Target, a PadR N-terminal domain-containing transcription regulator from Bacillota: MYDKTQLMRGSLEGCILKIIEKQTTYGYEILMGMKDVGWMDVSEGTLYPILLRLEKQHYIKAEKKASPLGPKRKYYQITEAGKVYLDEFYEHWQKLEQVMQSLFDDKKAM

Starting design, a 69-residue minibinder: PSEEERIAILKEYMEVLQKIIKDYLEDYDDIERERKNASPEELNKAKEVLFEYSKNLMESVTEYYEAQL

The two are predicted to dock like this:
Amino acid sequence: MYDKTQLMRGSLEGCILKIIEKQTTYGYEILMGMKDVGWMDVSEGTLYPILLRLEKQHYIKAEKKASPLGPKRKYYQITEAGKVYLDEFYEHWQKLEQVMQSLFDDKKAM
Amino acid sequence: PSEEERIAILKEYMEVLQKIIKDYLEDYDDIERERKNASPEELNKAKEVLFEYSKNLMESVTEYYEAQL
Repeated sequence: MYDKTQLMRGSLEGCILKIIEKQTTYGYEILMGMKDVGWMDVSEGTLYPILLRLEKQHYIKAEKKASPLGPKRKYYQITEAGKVYLDEFYEHWQKLEQVMQSLFDDKKAM
Repeated sequence: PSEEERIAILKEYMEVLQKIIKDYLEDYDDIERERKNASPEELNKAKEVLFEYSKNLMESVTEYYEAQL
């Protein structure tokens, strides 16, 4: 059986960043956003290191917001640098899509 | 992965664990600051939830990095 994780690993960061671009959000909501588009097996352990990397690179910024009766929530918002990085990711994804369509021209799904 | 790639993965893993611990300690201190606004039972419950969350996150992160080694 082909390992979809191997195939999808290179795109996961860009997908997460795209979800954050759509709205300021937090980790649980990001996980739900991934499930809504069909990426069912993303765990918090996968998400957390990616969020830290994006923050360290200044592609997102985080702010802890107070909760009335619980610990603070960490909310993420895309930066201008993050938007540029996301655009570059999508450009490279489009180039890969064209390569795959050329190679798999005998497949309708391509 | 190459030896160089394994070393880089382990370094990132250690940095992520350190961040989880730092976040835990900060959140623990935040709960303590709520002492006058909450009952001892509410504070202890919040600390239990925080610890279990942090423990589960560390376990999940460990699985993520183990899969890359």

The target site centres on the helical residues E44, G45, T46, Y48, P49, L52, R53 and K56. Strands contribute K64 and K74, and loops supply S43 and the stretch from S67 to K72. The binder faces the site with two helices, the first carrying residues such as E12, V16 and D23, the second L57, S60 and Y64.

Every structure and binding effect here comes from computation rather than measurement. Each design is made from, and compared with, the reference: the best design so far, initially the starting one.

## Design 1

What does E12Q/E26Q/D27E/Y64F do to binding?

Prediction: A large predicted loss. In the reference, binder E12 forms a salt bridge with target R53, binder E26 and D27 pair with target K64, and binder Y64 covers target G45, T46 and P49. Neutralizing two acids may be costly, but the variant cannot be placed reliably.

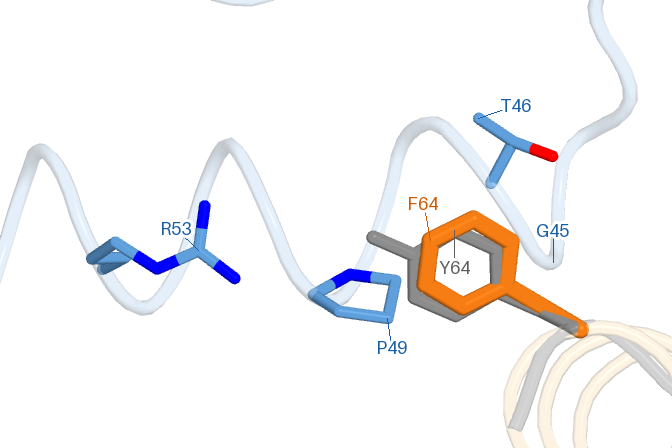
Y64F laid onto the reference pose near target G45, T46 and P49, with the old side chain gray, the new one orange and target residues blue. In every panel, a dashed line is a polar contact in that particular model; the text counts only contacts that most of the models share.

## Design 2

How does L57W/S60L/Y64E/Y65D, all in helix 2, compare?

Prediction: It ranks far lower, with no dependable pose. Leucine cannot reproduce the side-chain hydrogen bonds from binder S60 to target S43 and the G45 backbone, and acids replace two tyrosines that rest on target P49. Either change could contribute, as could the bulkier W57.

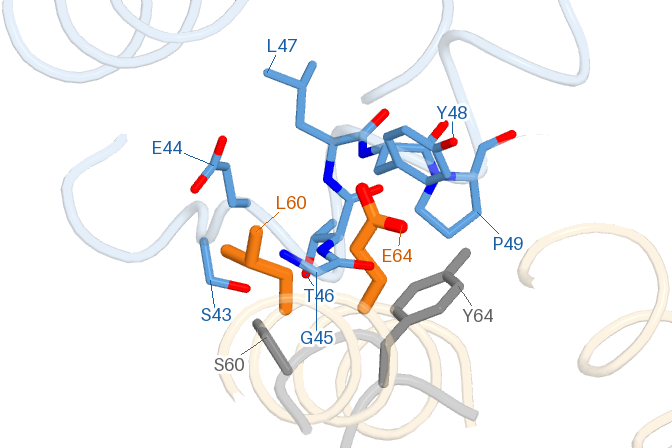
Y64E and S60L laid onto the reference pose, beside target S43, G45, T46 and P49.

## Design 3

What follows from K19Y/D23V/S60N/V61Y?

Prediction: The set is predicted to impair binding severely. Valine cannot keep binder D23's hydrogen bond to target Y48, and tyrosine may be too large where binder V61 meets target G45 and P49. Without a trustworthy pose, both remain inferences.

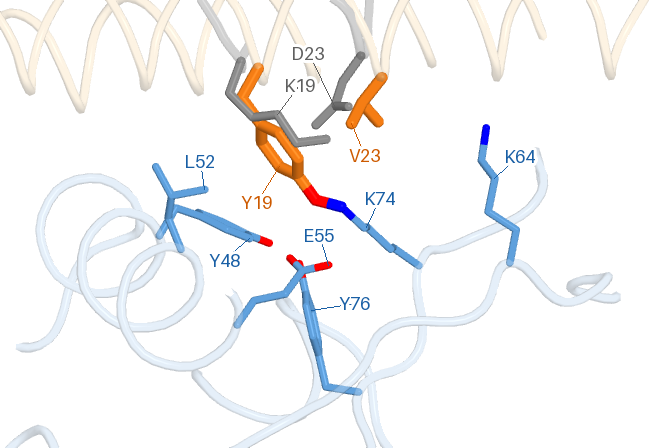
K19Y and D23V with target Y48, L52 and K74.

## Design 4

Where does E12F/M14L/K19E/Y53M rank?

Prediction: Far lower, and its placement is uncertain. Binder M14 and Y53 have little or no target contact in the reference. Suspicion therefore falls on binder E12, paired with target R53, and binder K19, lying against target L52, although neither substitution is isolated.

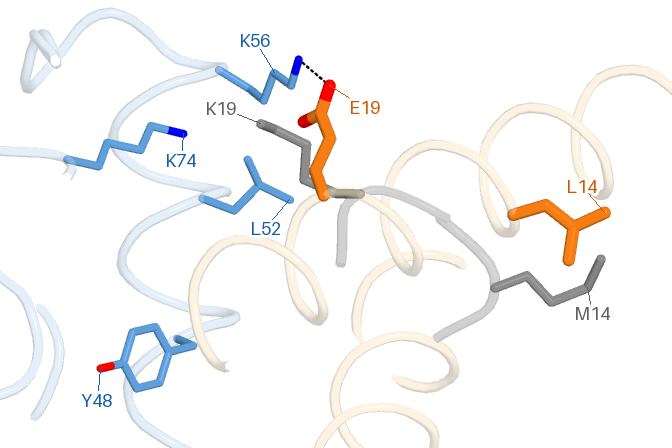
K19E and M14L with target Y48, L52, K56 and K74.

## Design 5

What is the effect of L57R alone?

Prediction: A predicted loss. Like leucine, the arginine lies against target E44 and Y48, and it adds a salt bridge to E44. However, binder V16, S60 and V61 lose contacts with target P49, S43 and G45, respectively. The longer, charged side chain may unsettle the surrounding fit.

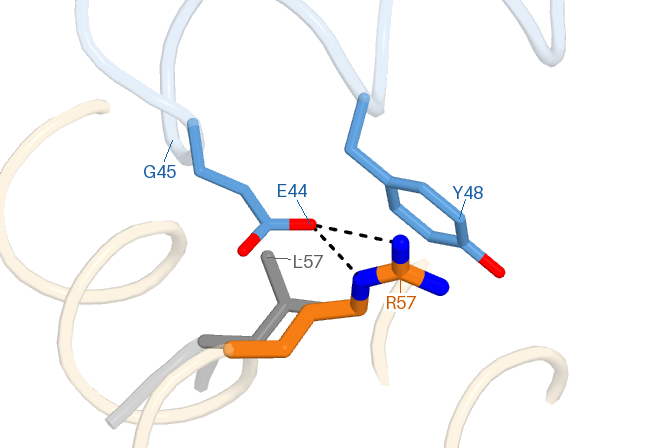
L57R with target E44, G45 and Y48.

## Design 6

How does K19W fare?

Prediction: It ranks lower. Tryptophan removes a positive charge near target K74 and extends the packing from target L52 to Y48 and L51. Binder D23 and E34 also gain salt bridges, but binder V61 loses touch with target P49. That central contact may matter more than the additions.

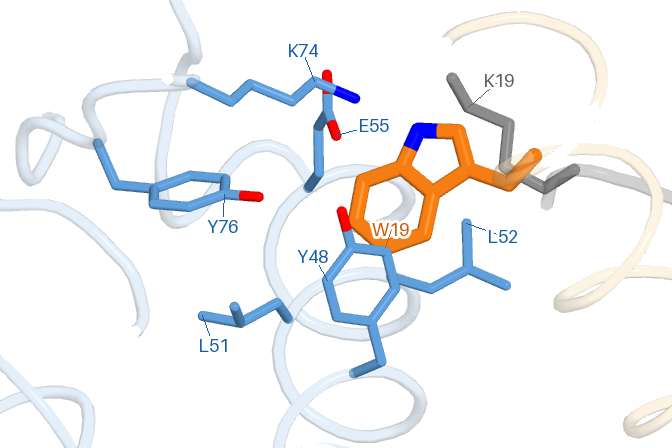
K19W with target Y48, L51, L52 and K74.

## Design 7

What happens with E12F/E15D/D23L/L57M?

Prediction: The predicted loss is large, and no reliable pose emerges. Binder E12 and D23 give up the acidic groups that engage target R53 and Y48, while the acid paired with target K56 is shortened. Weakening these polar links together is a plausible cause.

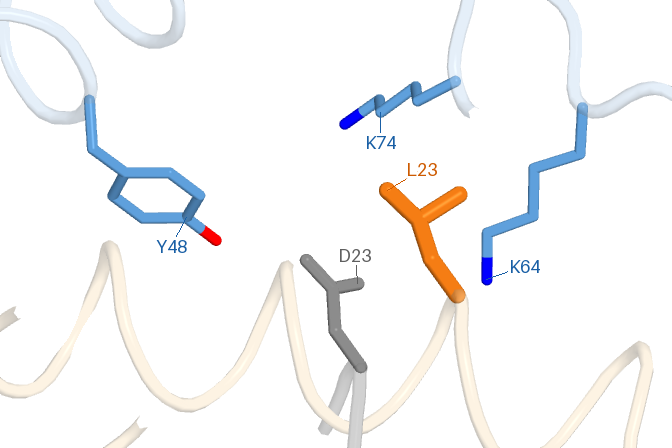
D23L laid onto the reference pose, near target Y48, K64 and K74.

## Design 8

Does E12Q/I20E/S60H/Y65V rank higher or lower?

Prediction: Much lower, with the binding geometry unresolved. A charge replaces binder I20, which leans on target Y48, and a ring replaces the small binder S60 beside target G45. Burial of charge and crowding are both possible explanations.

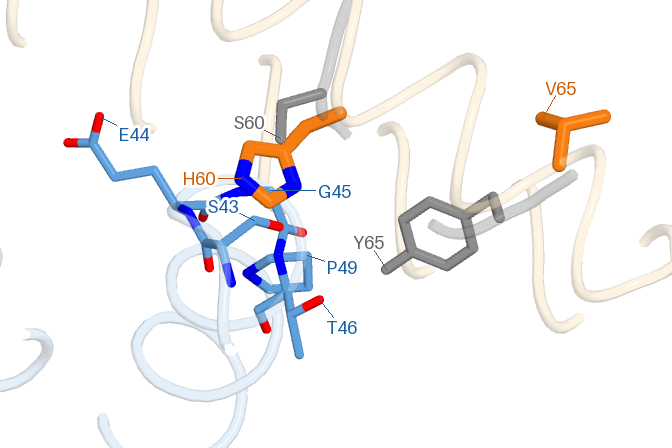
S60H and Y65V laid onto the reference pose, near target S43, G45 and P49.

## Design 9

What does E12W do by itself?

Prediction: It is predicted to impair binding greatly. The binder gives up its salt bridge to target R53, and no credible pose shows what the indole does instead. On this background, the single substitution is enough to cause the drop.

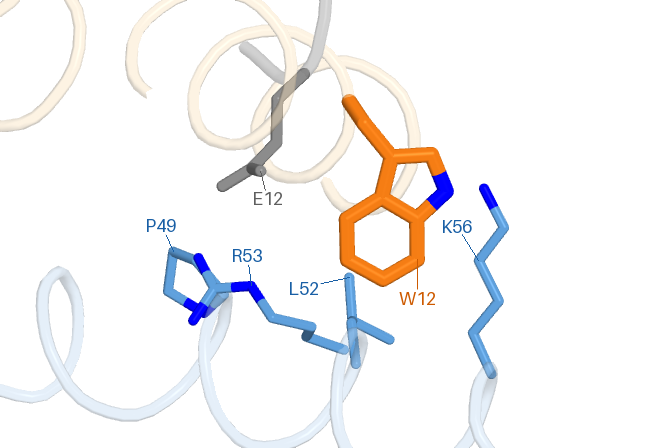
E12W laid onto the reference pose, among target P49, L52, R53 and K56.

## Design 10

How does E12D/E15P/L57D/Y64W compare?

Prediction: It ranks far lower and cannot be positioned with confidence. Proline removes binder E15's salt bridge to target K56 and may distort helix 1. Aspartate at binder position 57 would also bring a like charge toward target E44.

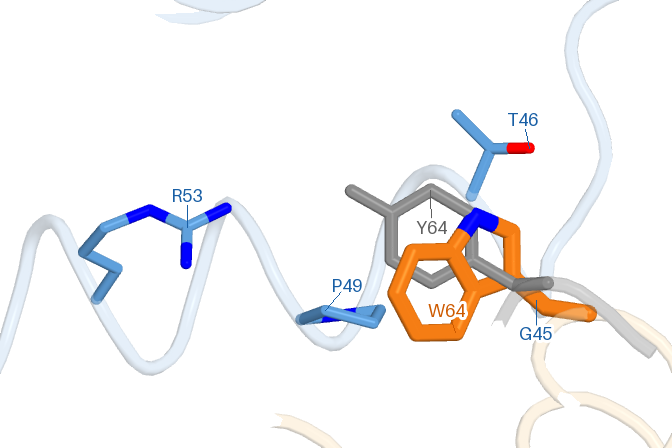
Y64W with target G45, T46, P49 and R53.

## Design 11

What is the outcome of E12F/K19Q/D29A/Y53Q?

Prediction: It ranks about level, so the reference stays. Binder F12 trades the salt bridge for packing against target P49, L52 and R53, and binder Q19 still meets target L52. Binder A29 and Q53 make little or no contact, and Y64 loses target P49. An aromatic residue at position 12 is thus tolerated in some company.

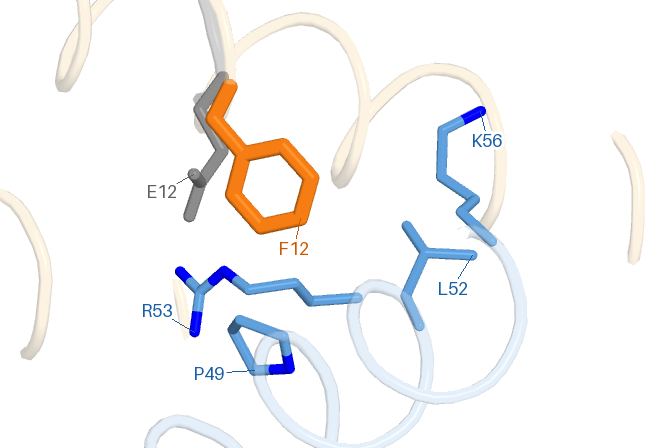
E12F with target P49, L52, R53 and K56.

## Design 12

What does the charge reversal D30K bring?

Prediction: A predicted loss. Either side chain only grazes target K72, but binder S60 loses its hydrogen bonds to target S43 and G45. Repulsion between the lysines might shift the binder, though the local contacts do not establish this.

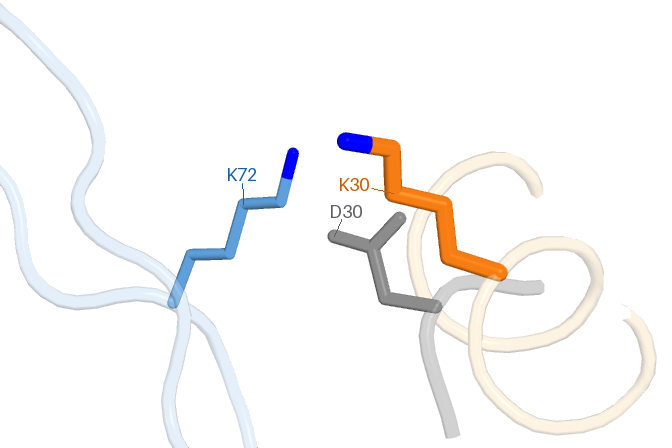
D30K with target K72.

## Design 13

Where does D23H rank?

Prediction: Far lower. Histidine keeps the hydrogen bond to target Y48, and binder K19 is no longer close to target K74, so the contacts do not explain the drop. Negative charge may be valuable here, near the target's lysines.

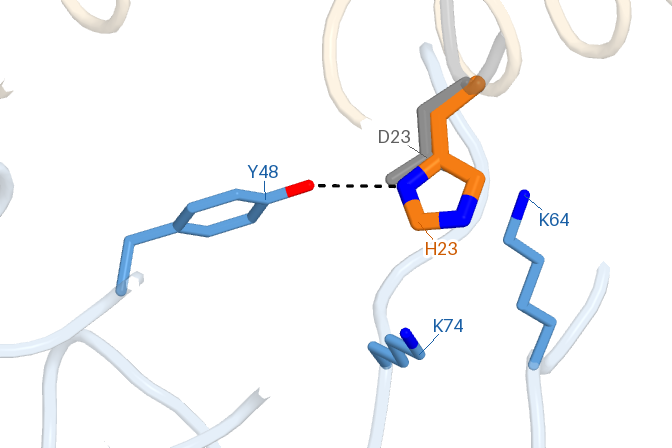
D23H with target Y48, K64 and K74.

## Design 14

How does I20L/D23Y/L57M/Y65F affect binding?

Prediction: It gives a large predicted loss, with no settled pose. Binder I20, D23 and L57 all touch target Y48 in the reference, so that ring's surroundings change on several sides. Losing the acid at position 23 could be enough, as design 13 suggests.

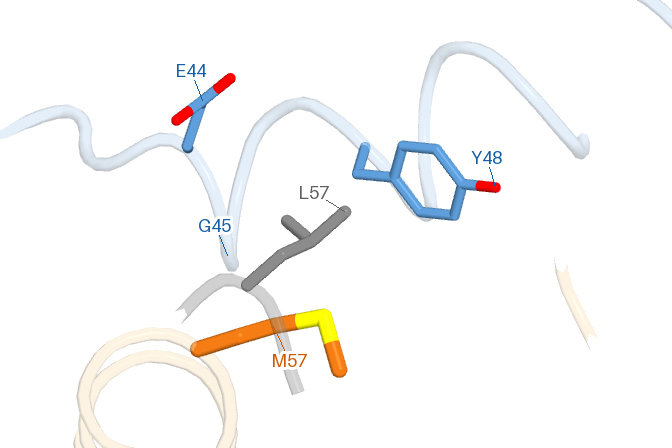
L57M laid onto the reference pose, beside target E44, G45 and Y48.

## Design 15

What happens with E12W/K19Q/D23E/L50N?

Prediction: A predicted gain, and this design becomes the reference. Binder W12 exchanges the salt bridge for packing against target L52, R53 and K56. Binder Q19 stays on target L52 without placing a positive charge near K74, while binder E23 keeps the hydrogen bond to target Y48 and reaches K74 for a salt bridge.

Binder position 50, previously without steady contact, now meets target P71. Binder E34 and R35 engage target K72 and the G70 backbone, although binder Y64 leaves target P49. Since E12W alone ranks far lower, its effect evidently depends on the other substitutions, and none can take sole credit.

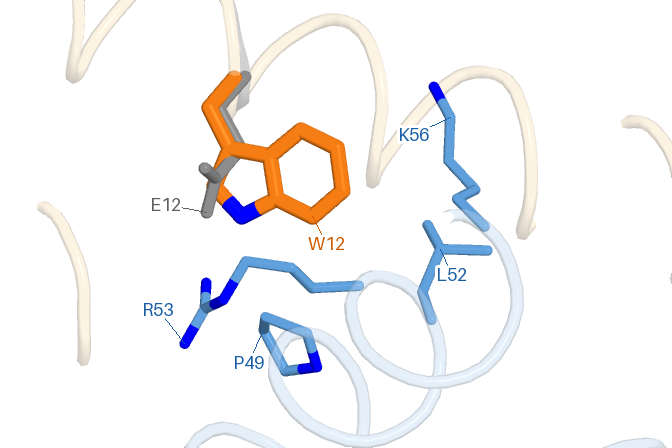
E12W with target P49, L52, R53 and K56.

## Design 16

What does Y64N do to this reference?

Prediction: It is predicted to improve binding and is carried forward. Where tyrosine lies over target G45 and T46, asparagine sits against G45 and hydrogen-bonds to its backbone. Glycine leaves the main chain accessible, which may suit a compact amide. Meanwhile, target P49 gains contact with binder W12 and loses it with binder Y65.

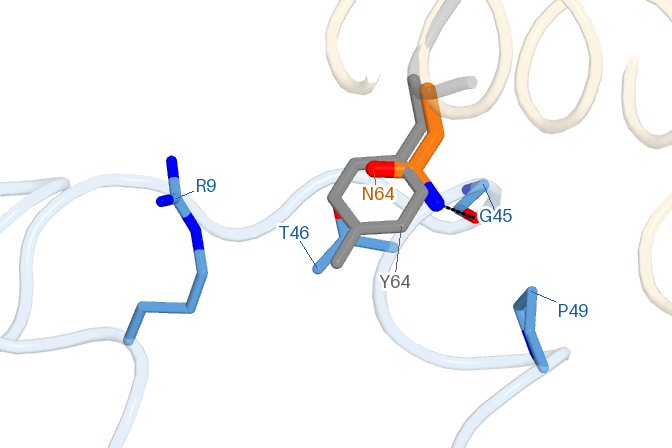
Y64N with target G45, T46 and P49.

## Design 17

How does V16N/R35P/V49F/Y53F fare?

Prediction: It ranks far lower, without a convincing pose. Asparagine puts a polar group where binder V16 nestles against target Y48 and P49. Proline replaces binder loop residue R35, which in this reference hydrogen-bonds to the target P68 backbone. These seem likelier causes than the substitutions at binder V49 and Y53, which only brush the target.

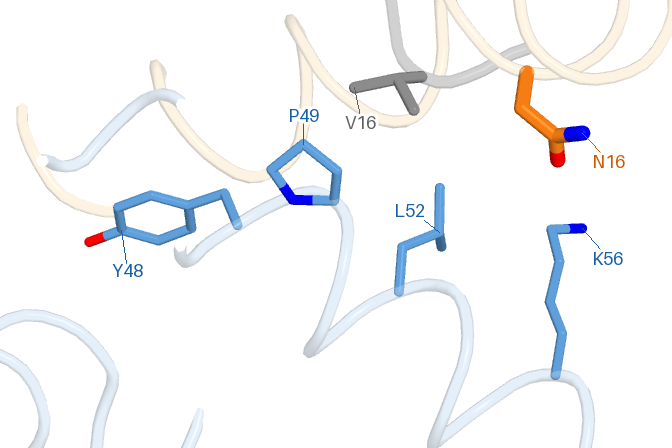
V16N with target Y48, P49 and L52.

## Design 18

What follows from D30E/Y53F/S60D/N64E?

Prediction: A large predicted loss. Binder E30 gains a salt bridge to target K72, and binder E64 hydrogen-bonds to target T46. Yet binder positions 60 and 64 both lose their bonds to the target G45 backbone, and binder D60 sits near the like-charged target E44. Binder W12 also loses target L52, R53 and K56, suggesting a disturbance that spreads across both helices.

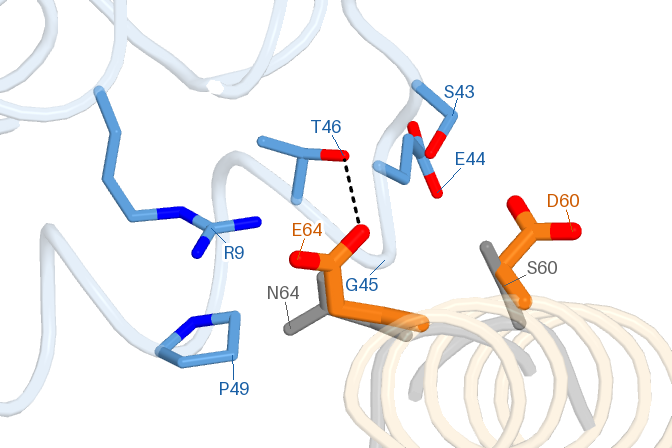
N64E and S60D with target S43, E44, G45 and T46.

## What the target wants

The best design is design 16, which carries E12W/K19Q/D23E/L50N/Y64N, ranks far higher than the start and has a confidently predicted interface.

Its sequence: PSEEERIAILKWYMEVLQQIIKEYLEDYDDIERERKNASPEELNKAKEVNFEYSKNLMESVTENYEAQL

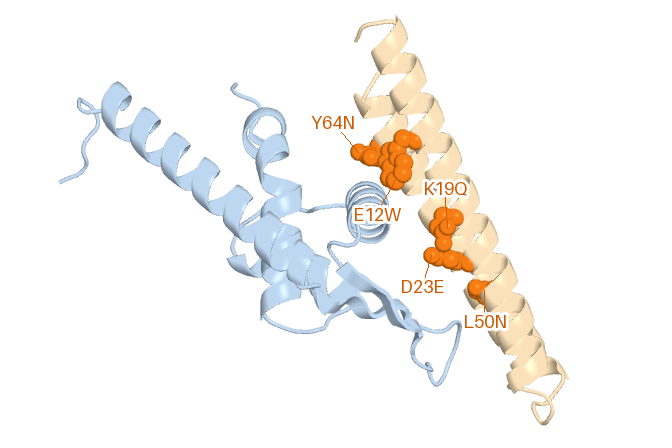
The final complex, with the target pale blue, the binder pale orange and side chains that differ from the start as orange spheres.

The predictions favor a nonpolar centre, with binder V16, I20, L57 and V61 covering the target helix around G45, Y48 and P49. Binder W12 extends this cover to target L52, R53 and K56, but is favored only as introduced with K19Q/D23E/L50N. In that combination, neutral binder Q19 and N50 rest on target L52 and P71.

Around the centre, they favor acids at binder positions 23, 26, 27 and 34, facing target K74, K64 and K72, with binder E23 also hydrogen-bonding to target Y48. Small, neutral polar side chains at binder positions 60 and 64 suit the target G45 backbone, while binder R35 reaches the backbone of the target loop.

The predictions argue against the single substitutions E12W, K19W, D23H, D30K and L57R on the starting background. Less directly, the combinations warn against polar residues in the nonpolar centre and acids at positions 60 and 64. An added salt bridge is no assurance of a predicted gain when central packing is lost along the way.